Student: What surface does the binder cover? The target is isoform 2 of Nicolin-1, and the binder is a 75-residue minibinder.

Target sequence: MSRVLVPCHVKGSVALQVGDVRTSQGRPGVLVIDVTFPSVAPFELQEITFKNYYTAFLSIRVRQYTSAHTPAKWVTCLRDYCLMPDPHSEEGAQEYVSLFKHQMLCDMARISELRLILRQPSPLWLSFTVEELQIYQQGPKSPSVTFPKWLSHPVPCEQPALLREVSPHPR

Starting binder: MARESMKEYFERALKEKGYSRKHLRNIAKDYLTELIFDLVLERLDKGDKLSEEDKKKIRKEVAKEREKFKKEIEQ

This is the structural model for those sequences.
Amino acid sequence: MSRVLVPCHVKGSVALQVGDVRTSQGRPGVLVIDVTFPSVAPFELQEITFKNYYTAFLSIRVRQYTSAHTPAKWVTCLRDYCLMPDPHSEEGAQEYVSLFKHQMLCDMARISELRLILRQPSPLWLSFTVEELQIYQQGPKSPSVTFPKWLSHPVPCEQPALLREVSPHPR
Amino acid sequence: MARESMKEYFERALKEKGYSRKHLRNIAKDYLTELIFDLVLERLDKGDKLSEEDKKKIRKEVAKEREKFKKEIEQ
């Protein structure tokens, strides 16, 4: 299945910190990042990729349409996904991460906005965020040939199930 | 729904997670970041974004809980 990059715009971010940790100890707290997609209509989100930068937990909310007659609503599609198993240790702090539609808590159709909520409880790090954020939608379907198309007439409506996974054979 | 107090959170962490009193500041930061997260979600469920007023209220509530924890520790 191909994927297509959806151009996105980071609209802004809001930081809320626990309070007065010493200036050399970093800034534990929560960072909210709003992302918009000004050049596309609502789409089906397939994949989110980024490079972590000292974020311990990631939550994601999406704004999506459920019908043409209702306003779009915010829904939490990922909650406290662990990026650093121990927030006070560097494991996971600078890893590349891919999150797929099948990992989400809700249907990922008709997405119009994305909100990342980052959480870091450790005072050890000067800052935390995510970098190199990329959002993908489903690309055009590859031609899928269960048999050679030049042999085909309309497939009879008999059995929809395939006996084996889709596996392109060399031509 | 009633939020677990910082004292209740601390007592649970000592009993269930094996933390000791020497980890108290880290436990407090864990609780306070979870509080911020919950408050952010509550306000975002009611509107499209966090206003400056929302941020001020969240900071005030977090500061209040931080001071309560300090008082409970010092006895």
């Amino acid at each position: 299945m191909s994927r297509v990059l959806v151009p996105c715009h980071v609209k802004g971010s809001v930081a809320l910190q626990v309070g007065d940790v010493r200036t050399s100890q970093g800034r534990p707290g929560v960072l909210v990042i709003d992302v918009t997609f000004p050049s596309v209509a609502p789409f089906e989100l397939q994949e989110i990729t980024f490079k972590n930068y000292y974020t311990a937990f990631l939550s994601i909310r999406v704004r999506q349409y459920t019908s043409a007659h209702t306003p779009a609503k915010w829904v939490t599609c990922l909650r406290d996904y662990c990026l650093m198993p121990d927030p006070h240790s560097e494991e996971g702090a600078q890893e590349y991460v891919s999150l797929f539609k099948h990992q989400m808590l809700c249907d990922m159709a008709r997405i119009s906005e994305l909100r990342l909520i980052l959480r870091q409880p450790s005072p050890l790090w000067l800052s935390f965020t995510v970098e190199e954020l990329q959002i993908y939608q489903q690309g055009p379907k590859s031609p899928s040939v269960t048999f050679p198309k030049w042999l085909s007439h309309p497939v009879p409506c008999e059995q929809p199930a395939l006996l084996r996974e889709v596996s392109p054979h060399p031509r | 729904m009633a939020r677990e107090s910082m004292k209740e959170y601390f007592e649970r962490a000592l009993k269930e997670k094996g933390y000791s009193r020497k980890h108290l500041r880290n436990i407090a930061k864990d609780y306070l970041t979870e509080l911020i997260f919950d408050l952010v979600l509550e306000r975002l469920d009611k509107g499209d974004k966090l206003s400056e007023e929302d941020k001020k209220k969240i900071r005030k509530e977090v500061a209040k809980e931080r001071e309560k924890f300090k008082k409970e520790i010092e006895q």

Tutor: It covers a face of strands and neighbouring loops. The target offers a greasy stretch at L16, V18, V30, V32 and I117, arginines at 61, 63, 79, 115 and 119, and loop residues H88, P121 and P123. The binder meets these with helices 2 and 3 and the loop between them. All structures and binding effects here are computed, not measured.

Student: Taking the starting design as the incumbent, how does L32F/D48W fare?

Tutor: It ranks far worse. Binder L32 lies against target V18, and D48 hydrogen-bonds to target R115 through the backbone. With both enlarged, the binder has no reliable placement. Crowding is plausible, but either edit could be responsible.

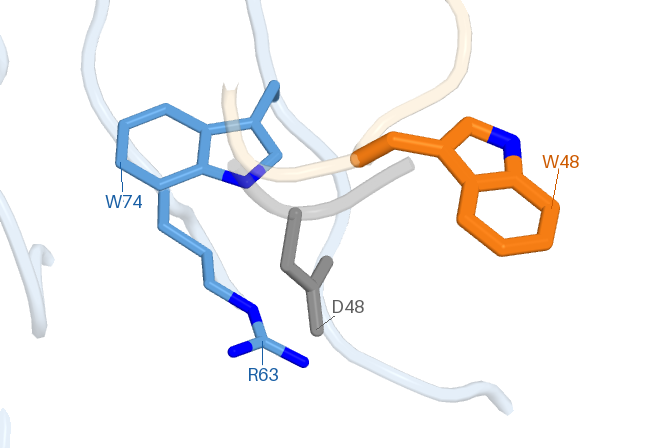
D48W near target R63 and W74, with the old side chain gray, the new one orange and target residues blue. These views use one predicted model apiece and draw its polar contacts as dashes; only those that persist from model to model count as bonds in the text.

Student: What about F37W, in helix 2?

Tutor: Predicted binding is weaker. Binder F37 sits against target S59, R79 and I117, whereas the tryptophan design has no dependable pose. The site may lack room for the larger ring system.

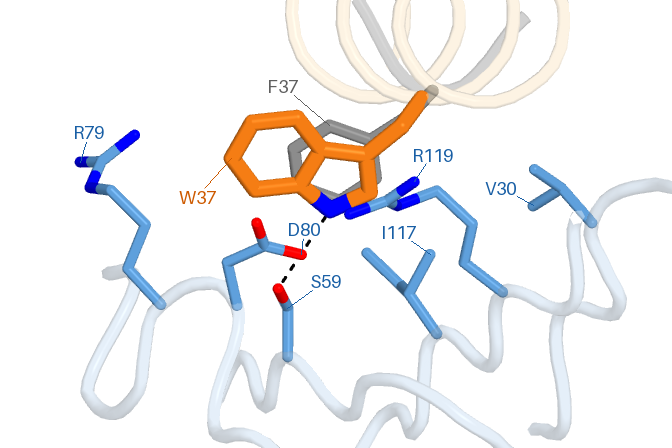
F37W among target S59, R79, I117 and R119.

Student: And N26W, earlier in that helix?

Tutor: The modelled interaction gets stronger, making this the incumbent. The asparagine touches only target H88, while tryptophan also reaches P123 and L124, probably burying more nonpolar loop surface. Elsewhere, binder F37 trades target R79 for D80 and R119, and binder T33 leaves target P28.

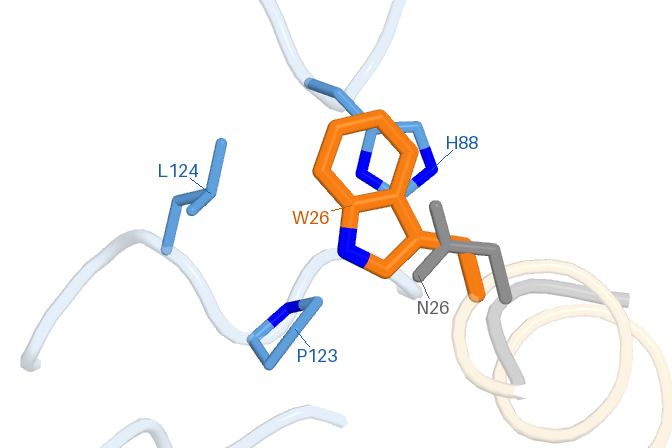
N26W beside target H88, P123 and L124.

Student: How does D38N/L50F compare?

Tutor: It is far inferior by the score. Binder D38, by now only grazing target R79, loses steady contact as asparagine. In the loop, L50 skims target V14, L16 and V32, and phenylalanine settles against V14 and L16. Losing a negative charge near arginines might hurt, but these contacts do not explain so large a drop.

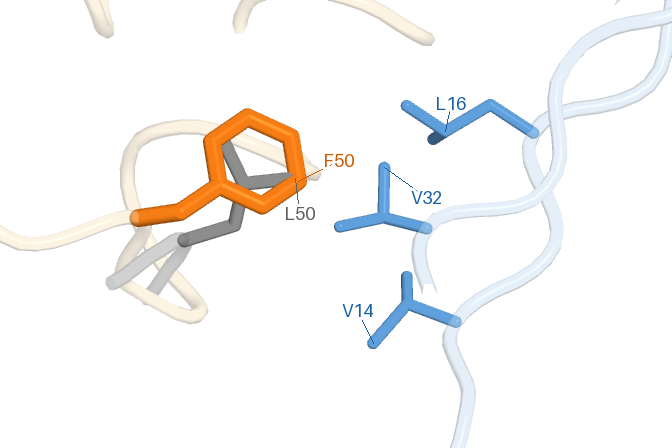
L50F near target V14, L16 and V32.

Student: What happens with L44F/D48E?

Tutor: Predicted binding is stronger, and both edits join the incumbent. At the end of helix 2, L44 meets only target R115. Phenylalanine adds V32, R61 and I117, plus a backbone hydrogen bond to R61. Binder E48 keeps the backbone bond to target R115 and, being longer than aspartate, forms a salt bridge with target R63. Both look useful, though this design cannot divide the credit.

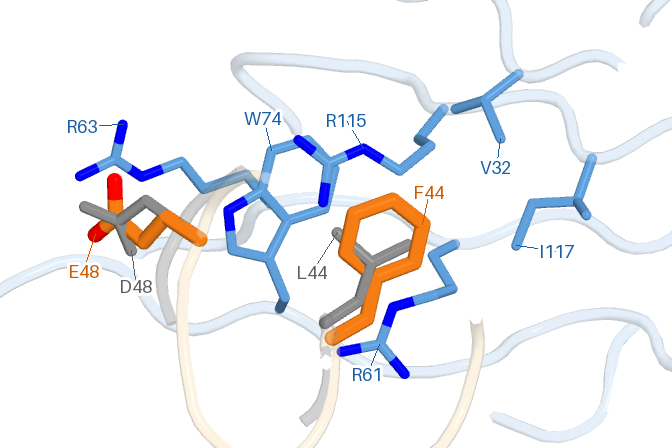
L44F/D48E with target V32, R61, R63, R115 and I117.

Student: What does T33L/D45E do?

Tutor: It ranks much worse. Binder T33 nestles against target G29, R119 and P121, and D45 pairs with target R61. The edited binder cannot be placed with confidence. Leucine may be too large against the glycine, or glutamate may misalign the salt bridge.

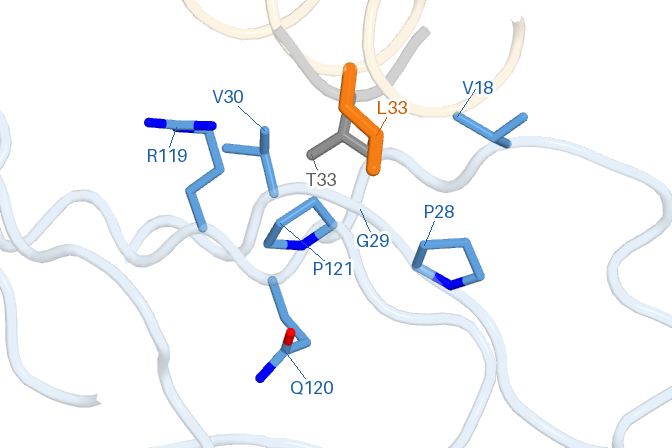
T33L near target G29, R119 and P121.

Student: And L41F, in helix 2?

Tutor: The ranking is about the same, so the incumbent stays. Leucine brushes target R61, R79 and I117, while phenylalanine rests firmly on S59, T76, R79 and I117. However, the salt bridges from binder E34 to target R119 and binder E48 to target R63 disappear, perhaps cancelling the gain.

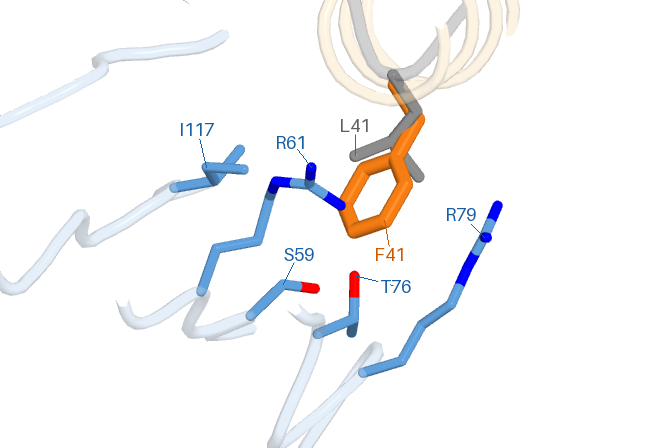
L41F among target S59, T76, R79 and I117.

Student: What follows from E48G, in the loop?

Tutor: The modelled interaction gets weaker. The salt bridge to target R63 and the backbone bond to target R115 both go, leaving a faint touch on R115. Glycine may also make the loop too flexible, so charge need not be the whole explanation.

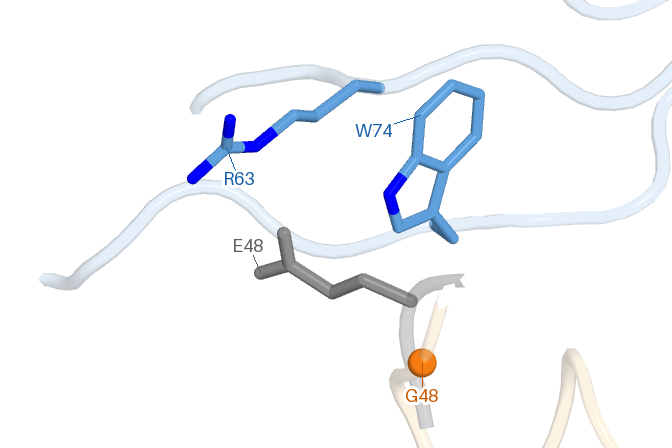
E48G near target R63 and W74.

Student: How about F44Y?

Tutor: Predicted binding is much weaker. Binder F44 is lodged among target V32, R61, R115 and I117, and with tyrosine no trustworthy pose emerges. The only addition is a hydroxyl, which presumably finds too little room or no hydrogen-bond partner.

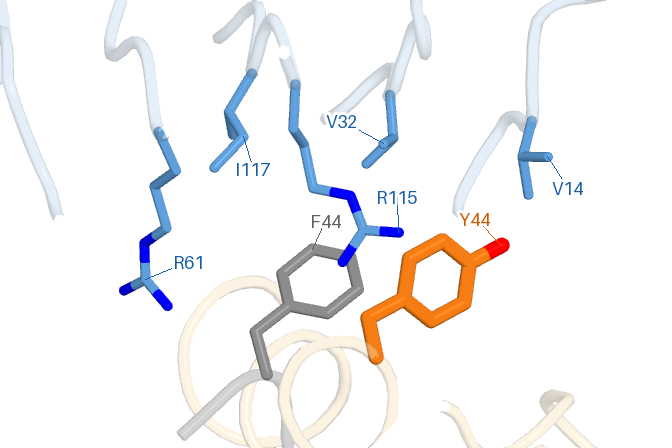
F44Y among target V32, R61, R115 and I117.

Student: Where does W26N/R59K stand?

Tutor: It is inferior by the score. Back as asparagine, binder position 26 keeps target H88 but gives up P123 and L124. In helix 3, lysine touches target L16 just as arginine does. Since N26W alone helps, the reversal is the likelier cause.

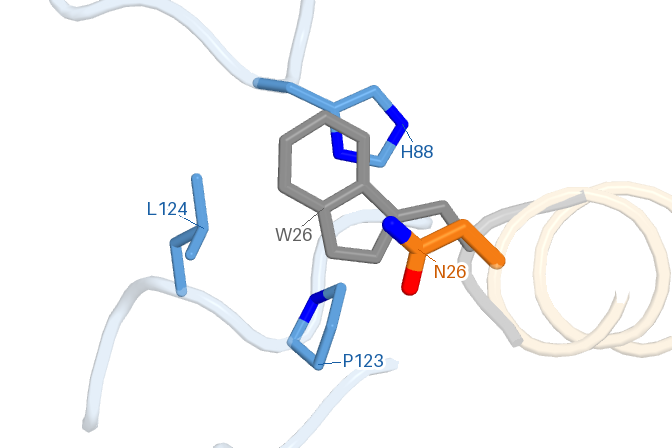
W26N beside target H88, P123 and L124.

Student: What is the effect of V40Y?

Tutor: The design ranks far worse. Binder V40 makes only glancing contact with target L16 and V32, yet tyrosine leaves the complex without a convincing arrangement. Light contact apparently does not imply room for a large, polar-tipped ring.

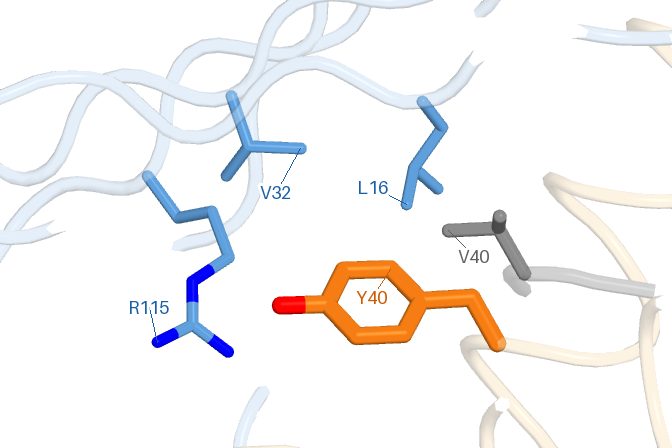
V40Y near target L16, V32 and R115.

Student: And R66Q, in helix 3?

Tutor: Predicted binding is essentially unchanged, and the edit is not kept. Arginine hydrogen-bonds to the backbone of target V18, which glutamine merely brushes, and binder I36 also loses V18. That hydrogen bond seems to contribute little.

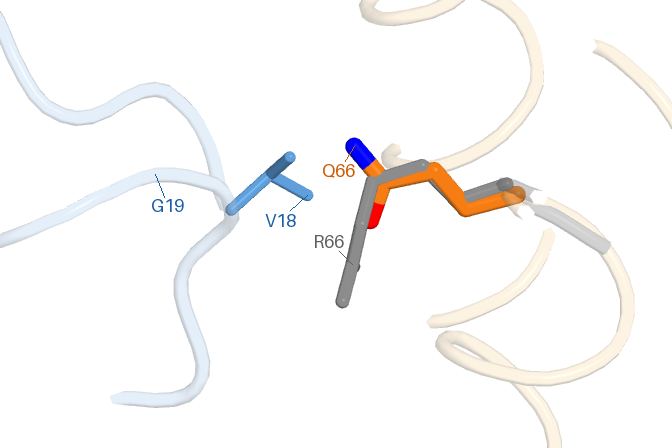
R66Q beside target V18 and G19.

Student: What comes of D30Y/E48L?

Tutor: It is level by the score, so the incumbent holds. Binder D30 touches target P121, and tyrosine adds P87. Leucine at 48 forfeits the R63 bridge and R115 bond with the target. Meanwhile binder R59 gains a hydrogen bond to the backbone of target A15, and binder K29 leaves target P28. Gains may offset losses, or leucine may suit the loop better than glycine does.

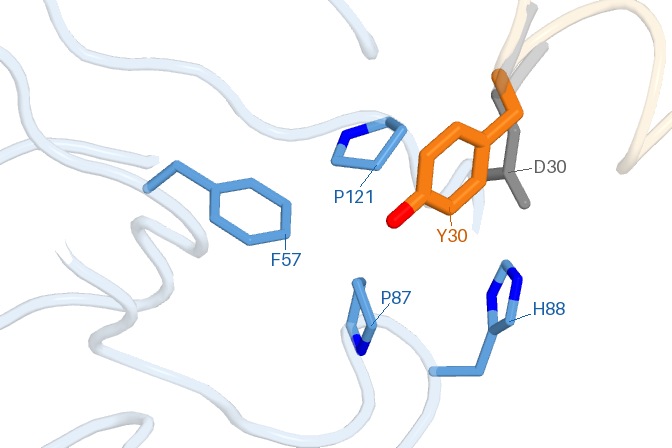
D30Y near target P87, H88 and P121.

Student: How does I36N do, in the middle of helix 2?

Tutor: The modelled interaction gets far weaker. Isoleucine lies across target L16, Q17, V18 and V30, and the asparagine design finds no reliable pose. An amide is probably costly to bury on this largely greasy patch.

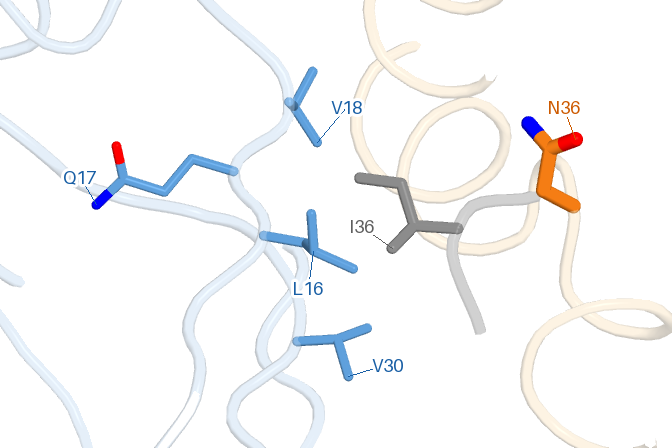
I36N overlaid on the incumbent's pose, with target L16, Q17, V18 and V30.

Student: What about D30L/F44V?

Tutor: It ranks much worse. Binder D30 contacts target P121 and F44 occupies the site around target V32 and I117, but the edited complex is too uncertain to read. I suspect valine underfills that site, since position 30 accepts tyrosine in another design, though neither edit is isolated.

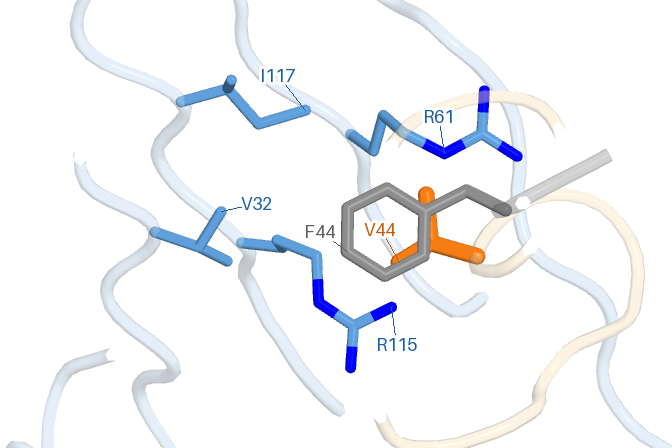
F44V among target V32, R61, R115 and I117.

Student: And K29D/R59E?

Tutor: This design is superior by the score and becomes the incumbent. Binder K29 touches target P28 and P123, while aspartate keeps only P28. Glutamate at binder position 59 stays against target L16. Binder R25 picks up target P123, and K55 hydrogen-bonds to the backbone of target A15, although F44 loses its backbone bond to target R61. Neither new acid forms a salt bridge with the target. A more negative binder may suit this arginine-rich face, but that is an inference about the pair.

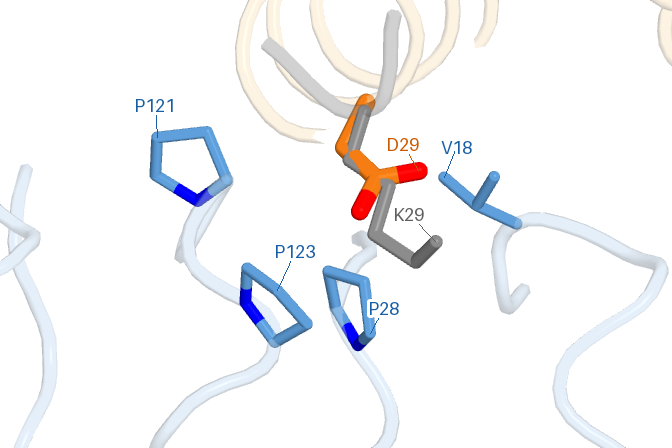
K29D near target V18, P28, P121 and P123.

Student: What does K49E/K55V give?

Tutor: Predicted binding hardly changes, and the edits are not retained. Binder loop position 49 has no lasting target contact as either residue. Valine at 55 keeps target L16 but loses the A15 bond. Binder V40 gains target L16 as E59 leaves it, and the bridge from binder E48 to target R63 goes. Added negative charge is evidently no guarantee of improvement.

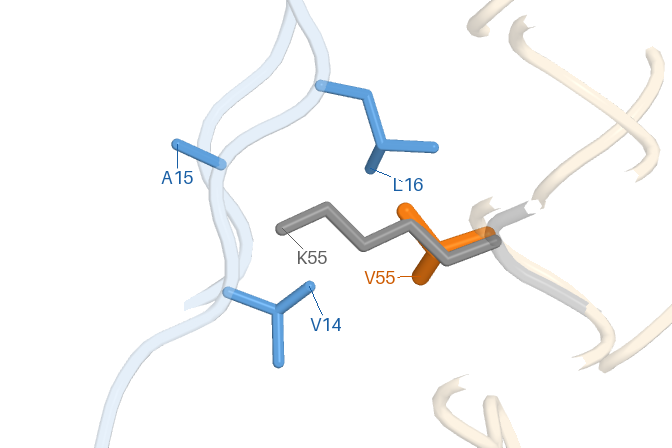
K55V beside target V14, A15 and L16.

Student: Which design is best overall?

Tutor: The one carrying N26W/K29D/L44F/D48E/R59E. It ranks far better than the start, and its interface is predicted with confidence.

Final binder: MARESMKEYFERALKEKGYSRKHLRWIADDYLTELIFDLVLERFDKGEKLSEEDKKKIEKEVAKEREKFKKEIEQ

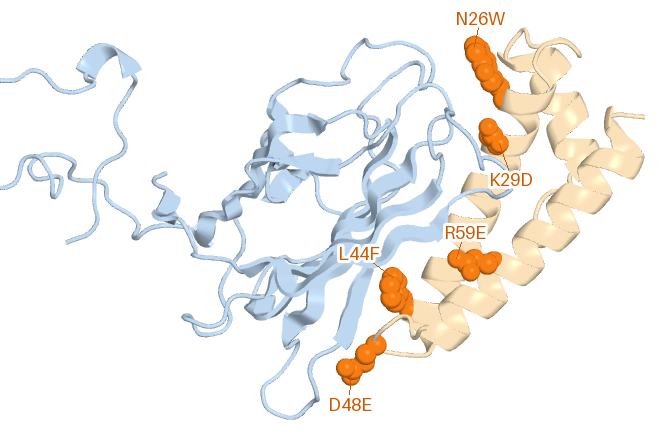
The final complex, with the target pale blue, the binder pale orange and side chains that differ from the start as orange spheres.

Student: So what does this target want from a binder?

Tutor: The predictions favor a closely fitted, nonpolar face on helix 2. That means isoleucine at binder position 36 over target L16, V18 and V30, phenylalanine at 37 against target S59 and I117, and phenylalanine at 44 among target V32, R61, R115 and I117. Tryptophan at 26 covers target H88 and P123, the clearest gain from a single edit.

Around that core, the best design sets acids against target arginines: binder E34 with R119, D45 with R61 and E48 with R63, although the R63 bridge can be lost without a net penalty. Acids at binder positions 29 and 59 are favored as a pair, and helix 3 helps cover target L16.

The predictions argue against asparagine at binder position 36, tryptophan at 37, tyrosine at 40 or 44, and glycine at 48. Enlarging binder L32 or T33, or shrinking F44, is also suspect, though that evidence comes only from paired edits. Extra bulk is favored where there appears to be room, and a new contact may bring nothing if others are lost.